Substitutions in a minibinder against an RloB-like protein

The target is an RloB-like protein from Oceanotoga teriensis, possibly a single domain of it. Its site combines a strand and adjoining loop with neighbouring helices, presenting charged side chains among hydrophobic patches. All structures and binding effects here come from computation rather than measurement.

Target sequence: MAKRKKLRKSLSQGRKPENKNPNTTFIMFCEGDTEVKYFNSLNNHLKDSNIVITTKKSNKTDCIGIHKYAENYKNSNNNEFDYYFLVFDKDYNSFENIEKVMSKKEYKILFSNPCFELWIILHYKLIDKKTDCKEIIKMIKKFIPNYSKGQNDLFTKLKDKLTIAIENNNKLLDNHCKLYNHKNFIKLNPYTNIFELYNIIKKA

Starting binder: DLSGEEFFEYQKYLLELRQLMFAIRAARAAGKAGAAAVKKTQAELRKLLKSIPPPILAYLREFNDEFYRAVKRAI

A model of the two together, with the target as the first chain:
């Protein structure tokens, strides 16, 4: 156990009344309403923990624009965070632009191909064939009949299936490894690494 | 912790590790016919682990420890 790490957290308190440990702070710069509402719903479920997630909607649809929005926010805001994320879809972003953004030192990238809804459907079933967002949304509606983009309390609906989603994501990655000897994950469809956020949260 | 660039490289290393883990499992499922492929793929897996930069390897051990342990057992 790292005594110095515990002492440093205690001394650096950005605290909630119920928690003596310093907060671990995340900021998520997202493309659209669905991601924003998902992470806001997640944050509400974490309110009794030392984890605080701040989510900003960039209103940009390309990864260069989302990065620029995040840089402008940092330059105009004095708040510091422990973790900085950009969250975006493959969509029509060029591989060159995605690689440029992924090389930035300050941001971890949570990436989905074709789109964030892949992460949602993985809570219900394995999808391992190349697909598009329209097909995924049709599949989601079979499990959430009134599903619409930007649905409120999305994490609340999904939370009991999080283990299933992670298991299906691992199966998806294994199925890619059967079929492709490919080093560059940004070219895989379907692909998402949203689950990596939960690896970090678990250890925070 | 990892920088964004290191996190991108970590994702690439994860994919390579998964590919070798799948190859080992497939070769073991072939029984005696796969024994040479198991040894070859184990050597490739050991080589890949040695090539992973220390900050990335530490991150794998801490934040994806179940997978890291599975890799160690496969060697």
């Amino acid at each position: 156990m790292a005594k110095r790490k515990k002492l440093r957290k205690s001394l650096s308190q950005g605290r909630k009344p119920e928690n003596k440990n310093p907060n671990t702070t995340f900021i998520m710069f997202c493309e659209g309403d669905t991601e924003v509402k998902y992470f806001n719903s997640l944050n509400n479920h974490l309110k009794d923990s030392n984890i605080v997630i701040t989510t900003k909607k960039s209103n940009k649809t390309d990864c260069i624009g989302i990065h620029k929005y995040a840089e402008n926010y940092k330059n105009s805001n004095n708040n510091e965070f422990d973790y900085y994320f950009l969250v975006f879809d493959k969509d029509y972003n060029s591989f060159e632009n995605i690689e440029k953004v992924m090389s930035k030192k300050e941001y971890k990238i949570l990436f989905s191909n074709p789109c964030f809804e892949l992460w949602i459907i993985l809570h219900y079933k394995l999808i391992d064939k190349k697909t598009d967002c329209k097909e995924i949304i049709k599949m989601i509606k079979k499990f959430i009949p009134n599903y619409s983009k930007g649905q409120n309390d999305l994490f609340t609906k999904l939370k009991d299936k999080l283990t299933i989603a992670i298991e299906n994501n691992n199966k998806l990655l294994d199925n890619h490894c059967k079929l492709y000897n490919h080093k560059n994950f940004i070219k895989l469809n379907p692909y998402t690494n949203i689950f990596e956020l939960y690896n970090i949260i678990k250890k925070a | 912790d990892l920088s964004g660039e290191e996190f991108f490289e970590y994702q690439k290393y994860l994919l390579e590790l998964r590919q070798l883990m799948f190859a080992i499992r497939a070769a073991r499922a072939a029984g005696k016919a796969g024994a040479a492929a198991v040894k070859k793929t184990q050597a490739e897996l050991r080589k890949l682990l040695k090539s992973i930069p220390p900050p990335i390897l530490a991150y794998l051990r801490e934040f994806n420890d179940e997978f890291y342990r599975a890799v160690k057992r496969a060697i």

Residues numbered up to 75 are the binder's, and higher numbers are the target's. Each variant is built from and compared with the reference, the best design so far.

(1) F7K and E16V alter the first helix, where F7 packs against K108 and E196, and E16 grazes K183. Swapping them in is predicted to weaken binding greatly. No reliable pose emerges, perhaps because K7 replaces aromatic packing with a positive charge beside K108.

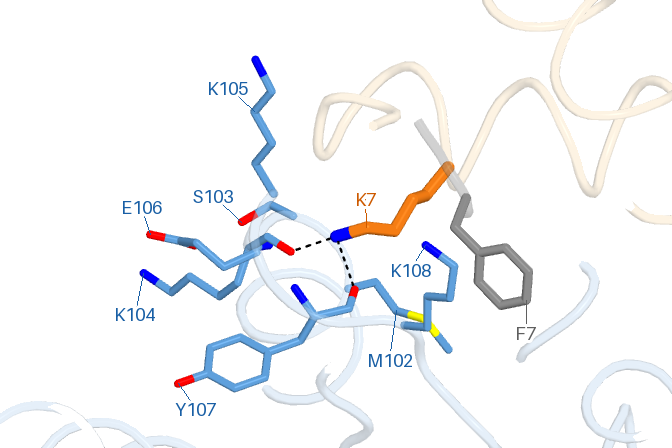
F7K near target K104–K108, with the old side chain gray, the new one orange and target residues blue. Throughout, dashed lines are the polar contacts of just the one model drawn; the description keeps to bonds found in a majority of the models.

(2) G4L and Q19M replace a glycine that hydrogen-bonds to the K105 backbone and a glutamine that contacts C177, N181 and the H182 backbone. The variant is predicted to bind far less tightly. Its placement is uncertain; leucine may crowd the close backbone pairing.

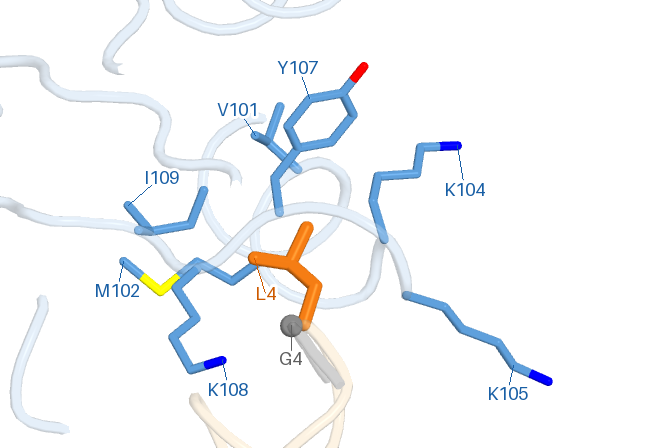
G4L, laid onto the earlier pose, near target K104, K105 and Y107.

(3) F7Y and Q11M change the ring against K108 and E196 and the glutamine that hydrogen-bonds to Y191 and E196. Against the reference, computed binding is far inferior. Y7 retains only K108, while M11 lies against F185 and N193. Losing the glutamine's hydrogen bonds is a plausible cause.

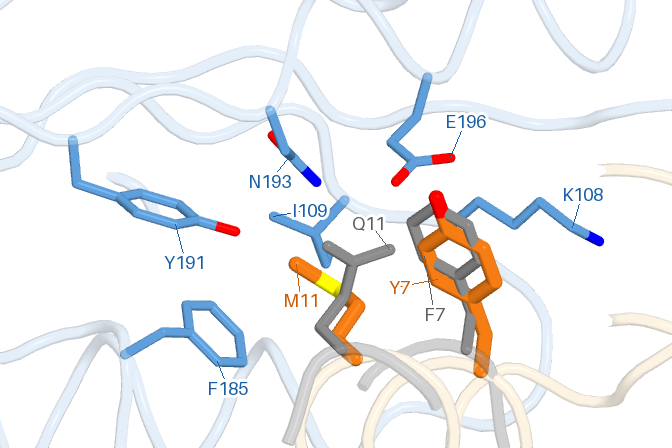
Q11M and F7Y with target K108, F185, Y191 and E196.

(4) S3I, R18L and Q19D affect S3 against K105, Q19 against C177, and R18, which hydrogen-bonds to N170 and forms a salt bridge with D174. They leave a much weaker predicted binder, with no dependable pose. Removing a positive charge and adding a negative one near D174 is probably unfavorable.

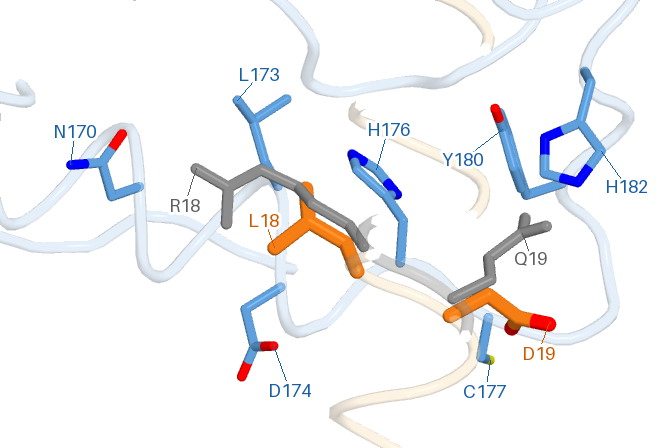
R18L and Q19D near target N170, D174 and C177.

(5) F8Y, L15M and Y59W replace F8 on M102 and F185, L15 on H182, K183, F185 and L188, and Y59, which only brushes K108 and I200. The variant is predicted to bind more tightly and becomes the reference. Y8 keeps its partners, M15 meets L173 and H182, and W59 packs against Y83, K108 and I200. The larger ring may fill spare space, although no substitution is tested alone.

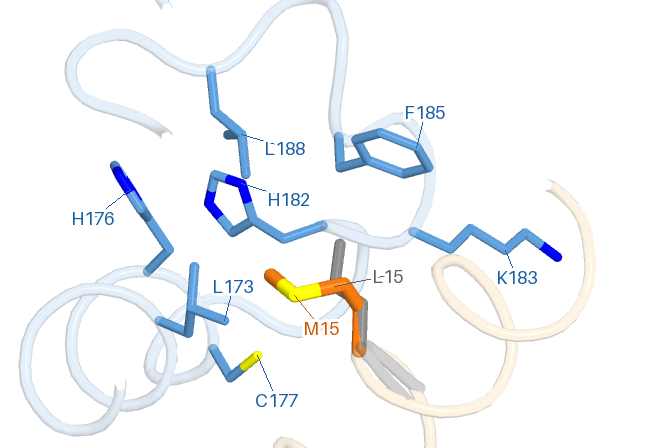
L15M among target L173, H182 and F185.

(6) S3A, E5D and Y8E alter S3 on K105, E5 on S103 and the K104 backbone, and Y8 on M102 and F185. Modelled binding proves far inferior, and no pose is convincing. Glutamate is probably a poor replacement for a ring on this hydrophobic patch.

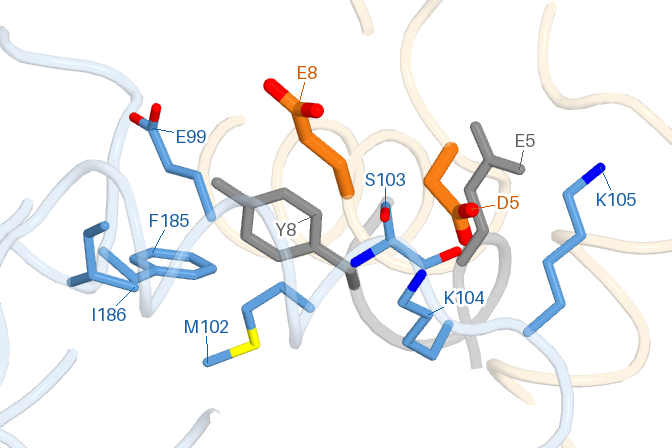
E5D and Y8E near target M102, S103 and F185.

(7) F22H and E62M replace a ring against K178 and a glutamate at the fringe of K203. The result is expected to bind equally well, so the reference stays. Both contacts persist, suggesting that neither depends on the original side chain.

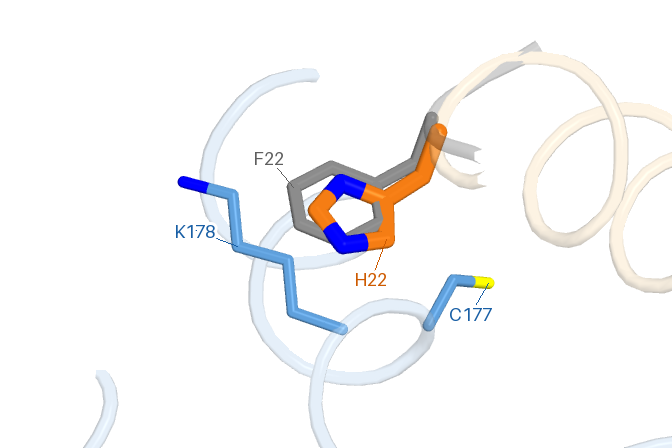
F22H beside target C177 and K178.

(8) Q19Y and F22V change residues that now rest on C177 and K178, respectively. Predicted binding is tighter, making this the reference. Y19 reaches C177, Y180 and N181, V22 contacts D174, C177 and K178, and R25 gains a salt bridge to D174. The smaller valine may let the helix settle closer.

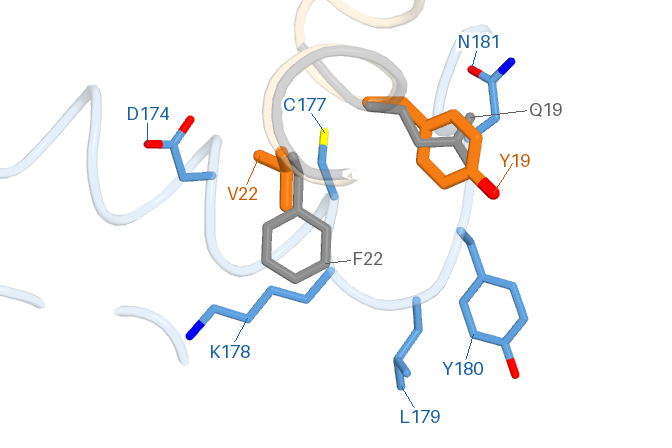
Q19Y and F22V with target D174, C177, K178 and Y180.

(9) D1N and F7W replace the aspartate salt-bridged to K108 and the ring against K108 and E196. Computed binding is indistinguishable, and neither is kept. N1 hydrogen-bonds to K108 and the D82 backbone, while W7 adds a bond to the I109 backbone. Lost bonds from E5 to K104 and Q11 to Y191 may offset these gains.

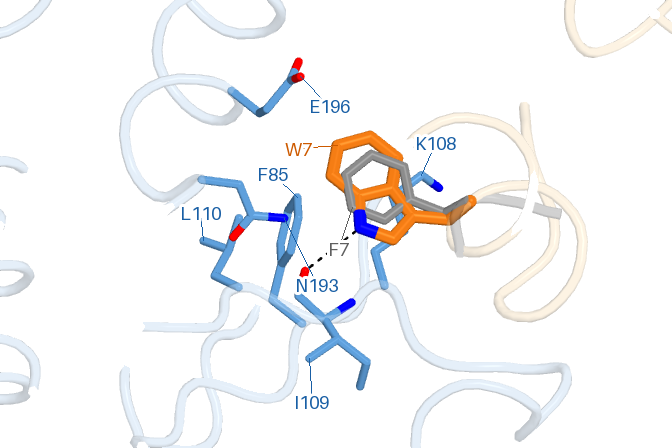
F7W beside target K108, I109 and E196.

(10) D1E and F7K alter the same partners of K108. Together they give a much weaker predicted binder. E1 has no stable contact, K7 only skims M102 and the adjacent loop, and L2 and G4 lose their backbone bonds. As in variant 1, lysine appears ill-suited to this lysine-rich surface.

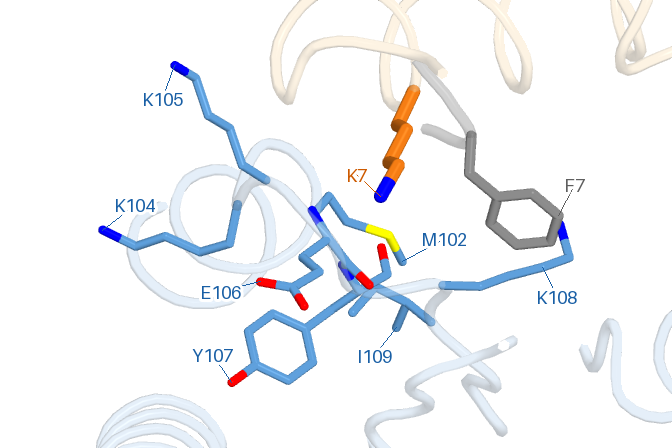
F7K near target M102 and K104–K108.

(11) E16Q and Y19Q change E16 on K183 and Y19 on C177, Y180 and N181. The variant is predicted to bind about as tightly, and the reference stands. Q16 disengages, but Q19 hydrogen-bonds to N181 and the H182 backbone. Polar bonding can apparently stand in for ring packing here.

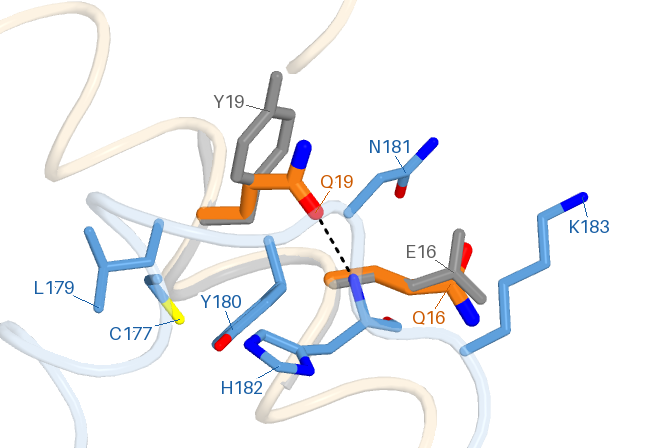
Y19Q and E16Q near target C177, N181, H182 and K183.

(12) L2F, Y10F and E62D replace L2, whose backbone bonds to K108, and residues that graze E196 and K203. Modelled binding is inferior to the reference. These contacts all persist and so do not explain the decline, although D1 loses its salt bridge.

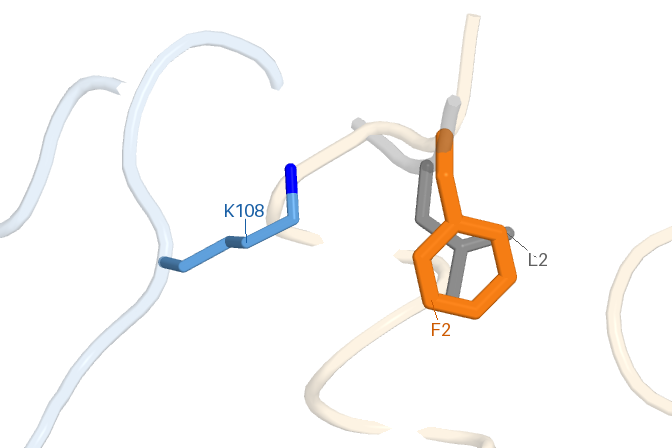
L2F beside target K108.

(13) E5Q, R18E and F63V alter E5 along S103–K105, R18 at N170 and D174, and F63 on N199, I200 and K203. They are expected to weaken binding. Q5 keeps its backbone bond, but E18 puts a like charge beside D174 and V63 loses I200. Repulsion and reduced packing probably both contribute.

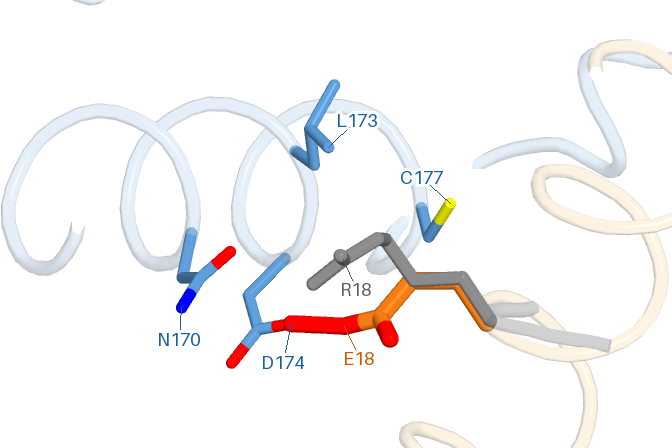
R18E near target N170, L173, D174 and C177.

(14) Q11V and F63W replace the glutamine bonded to Y191 and E196 and the ring on N199, I200 and K203. The variant is predicted to bind less tightly. V11 retains only F185, and W63 loses N199. As in variant 3, the missing hydrogen bonds at position 11 may be responsible.

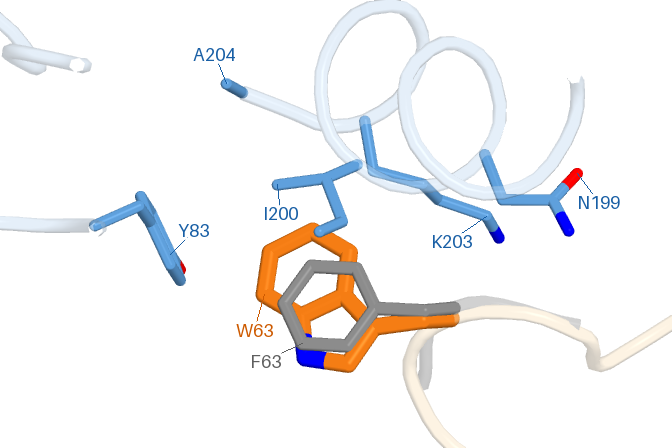
F63W near target N199, I200 and K203.

(15) D1N, V22I and E62D change D1 at K108, V22 on D174, C177 and K178, and E62 near K203. Computed binding matches the reference, which is retained. N1 again forms hydrogen bonds, and I22 keeps the valine's partners. E62D appears tolerated, pointing to L2F or Y10F as the cost in variant 12.

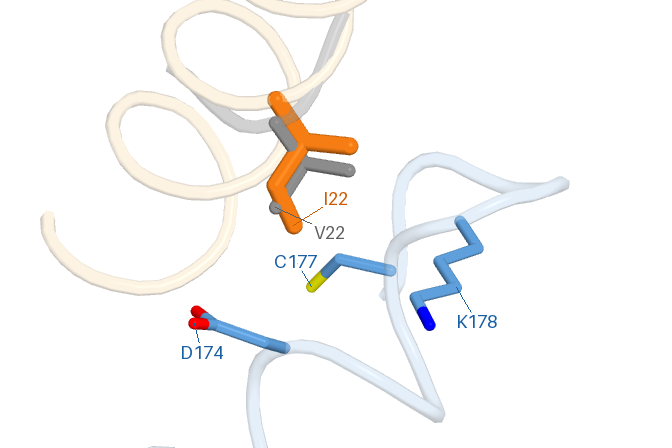
V22I with target D174, C177 and K178.

(16) K12M, V22D and R25K affect K12 on K183 and F185, V22 on D174, C177 and K178, and R25, salt-bridged to D174. The result is a weaker predicted binder. M12 keeps its contacts, but D22 retains only K178 and K25 makes no lasting contact. Aspartate may be repelled by D174, and lysine may lack arginine's reach.

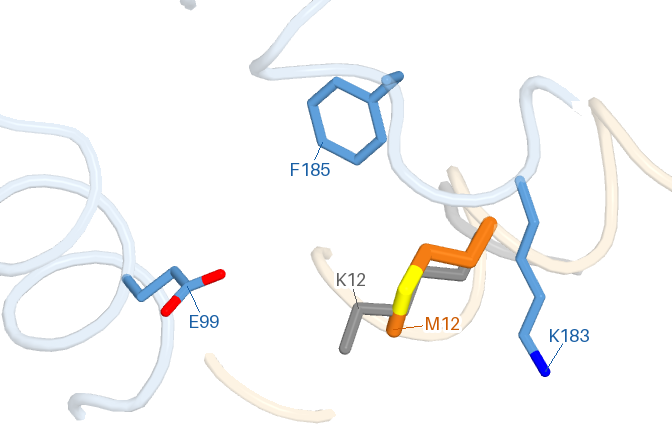
K12M near target E99, K183 and F185.

(17) G4P and E16R replace the glycine paired with the K105 backbone and the glutamate against K183. The variant is predicted to bind far less tightly. P4 touches K105–K108, but the backbone bonds of positions 4 and 5 vanish, and R16 disengages. Proline lacks an amide hydrogen and, like leucine, may obstruct this close approach.

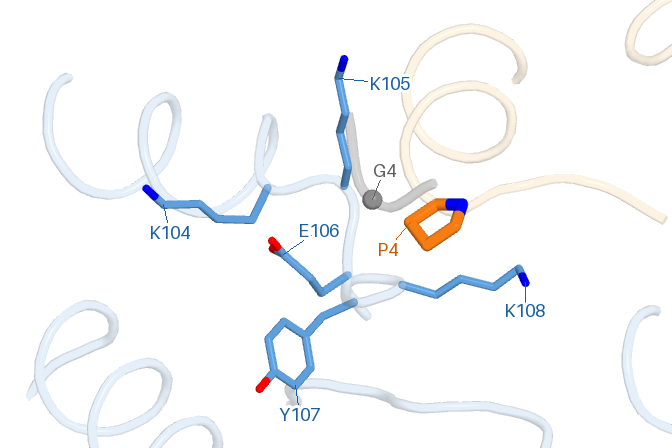
G4P against target K104–K108.

The best design is variant 8, which carries F8Y, L15M, Q19Y, F22V and Y59W. It has a confidently modelled interface and is predicted to bind far better than the starting binder.

Final binder: DLSGEEFYEYQKYLMELRYLMVAIRAARAAGKAGAAAVKKTQAELRKLLKSIPPPILAWLREFNDEFYRAVKRAI

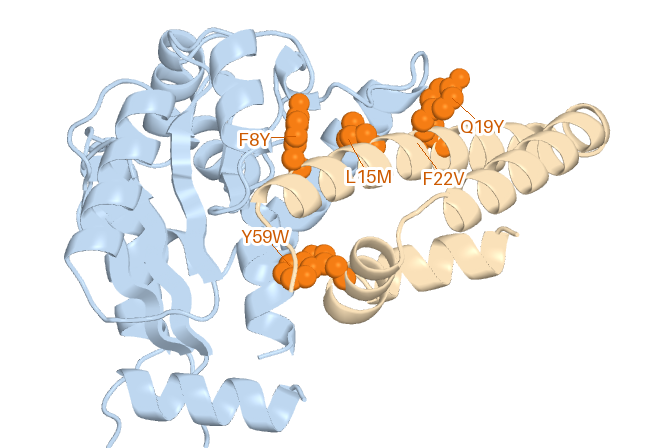
The final complex, with the target pale blue, the binder pale orange and side chains that differ from the start as orange spheres.

Because the substitutions come in groups, preferences at single positions are inferences. The predictions favor an N-terminus that pairs its backbone with K104, K105 and K108, with glycine at position 4. They favor aromatic rings at 7 against K108, at 8 on M102 and F185, and at 59 and 63 around I200, with tryptophan and phenylalanine, respectively. Polar anchoring is best supplied by glutamine at 11 for Y191 and E196 and by arginines at 18 and 25 for D174. Position 15 accommodates methionine, 19 tyrosine or glutamine, and 22 valine or isoleucine, while 62 is permissive. The predictions disfavor leucine or proline at 4, lysine at 7, nonpolar residues at 11, and acidic residues at 8, 18 or 22.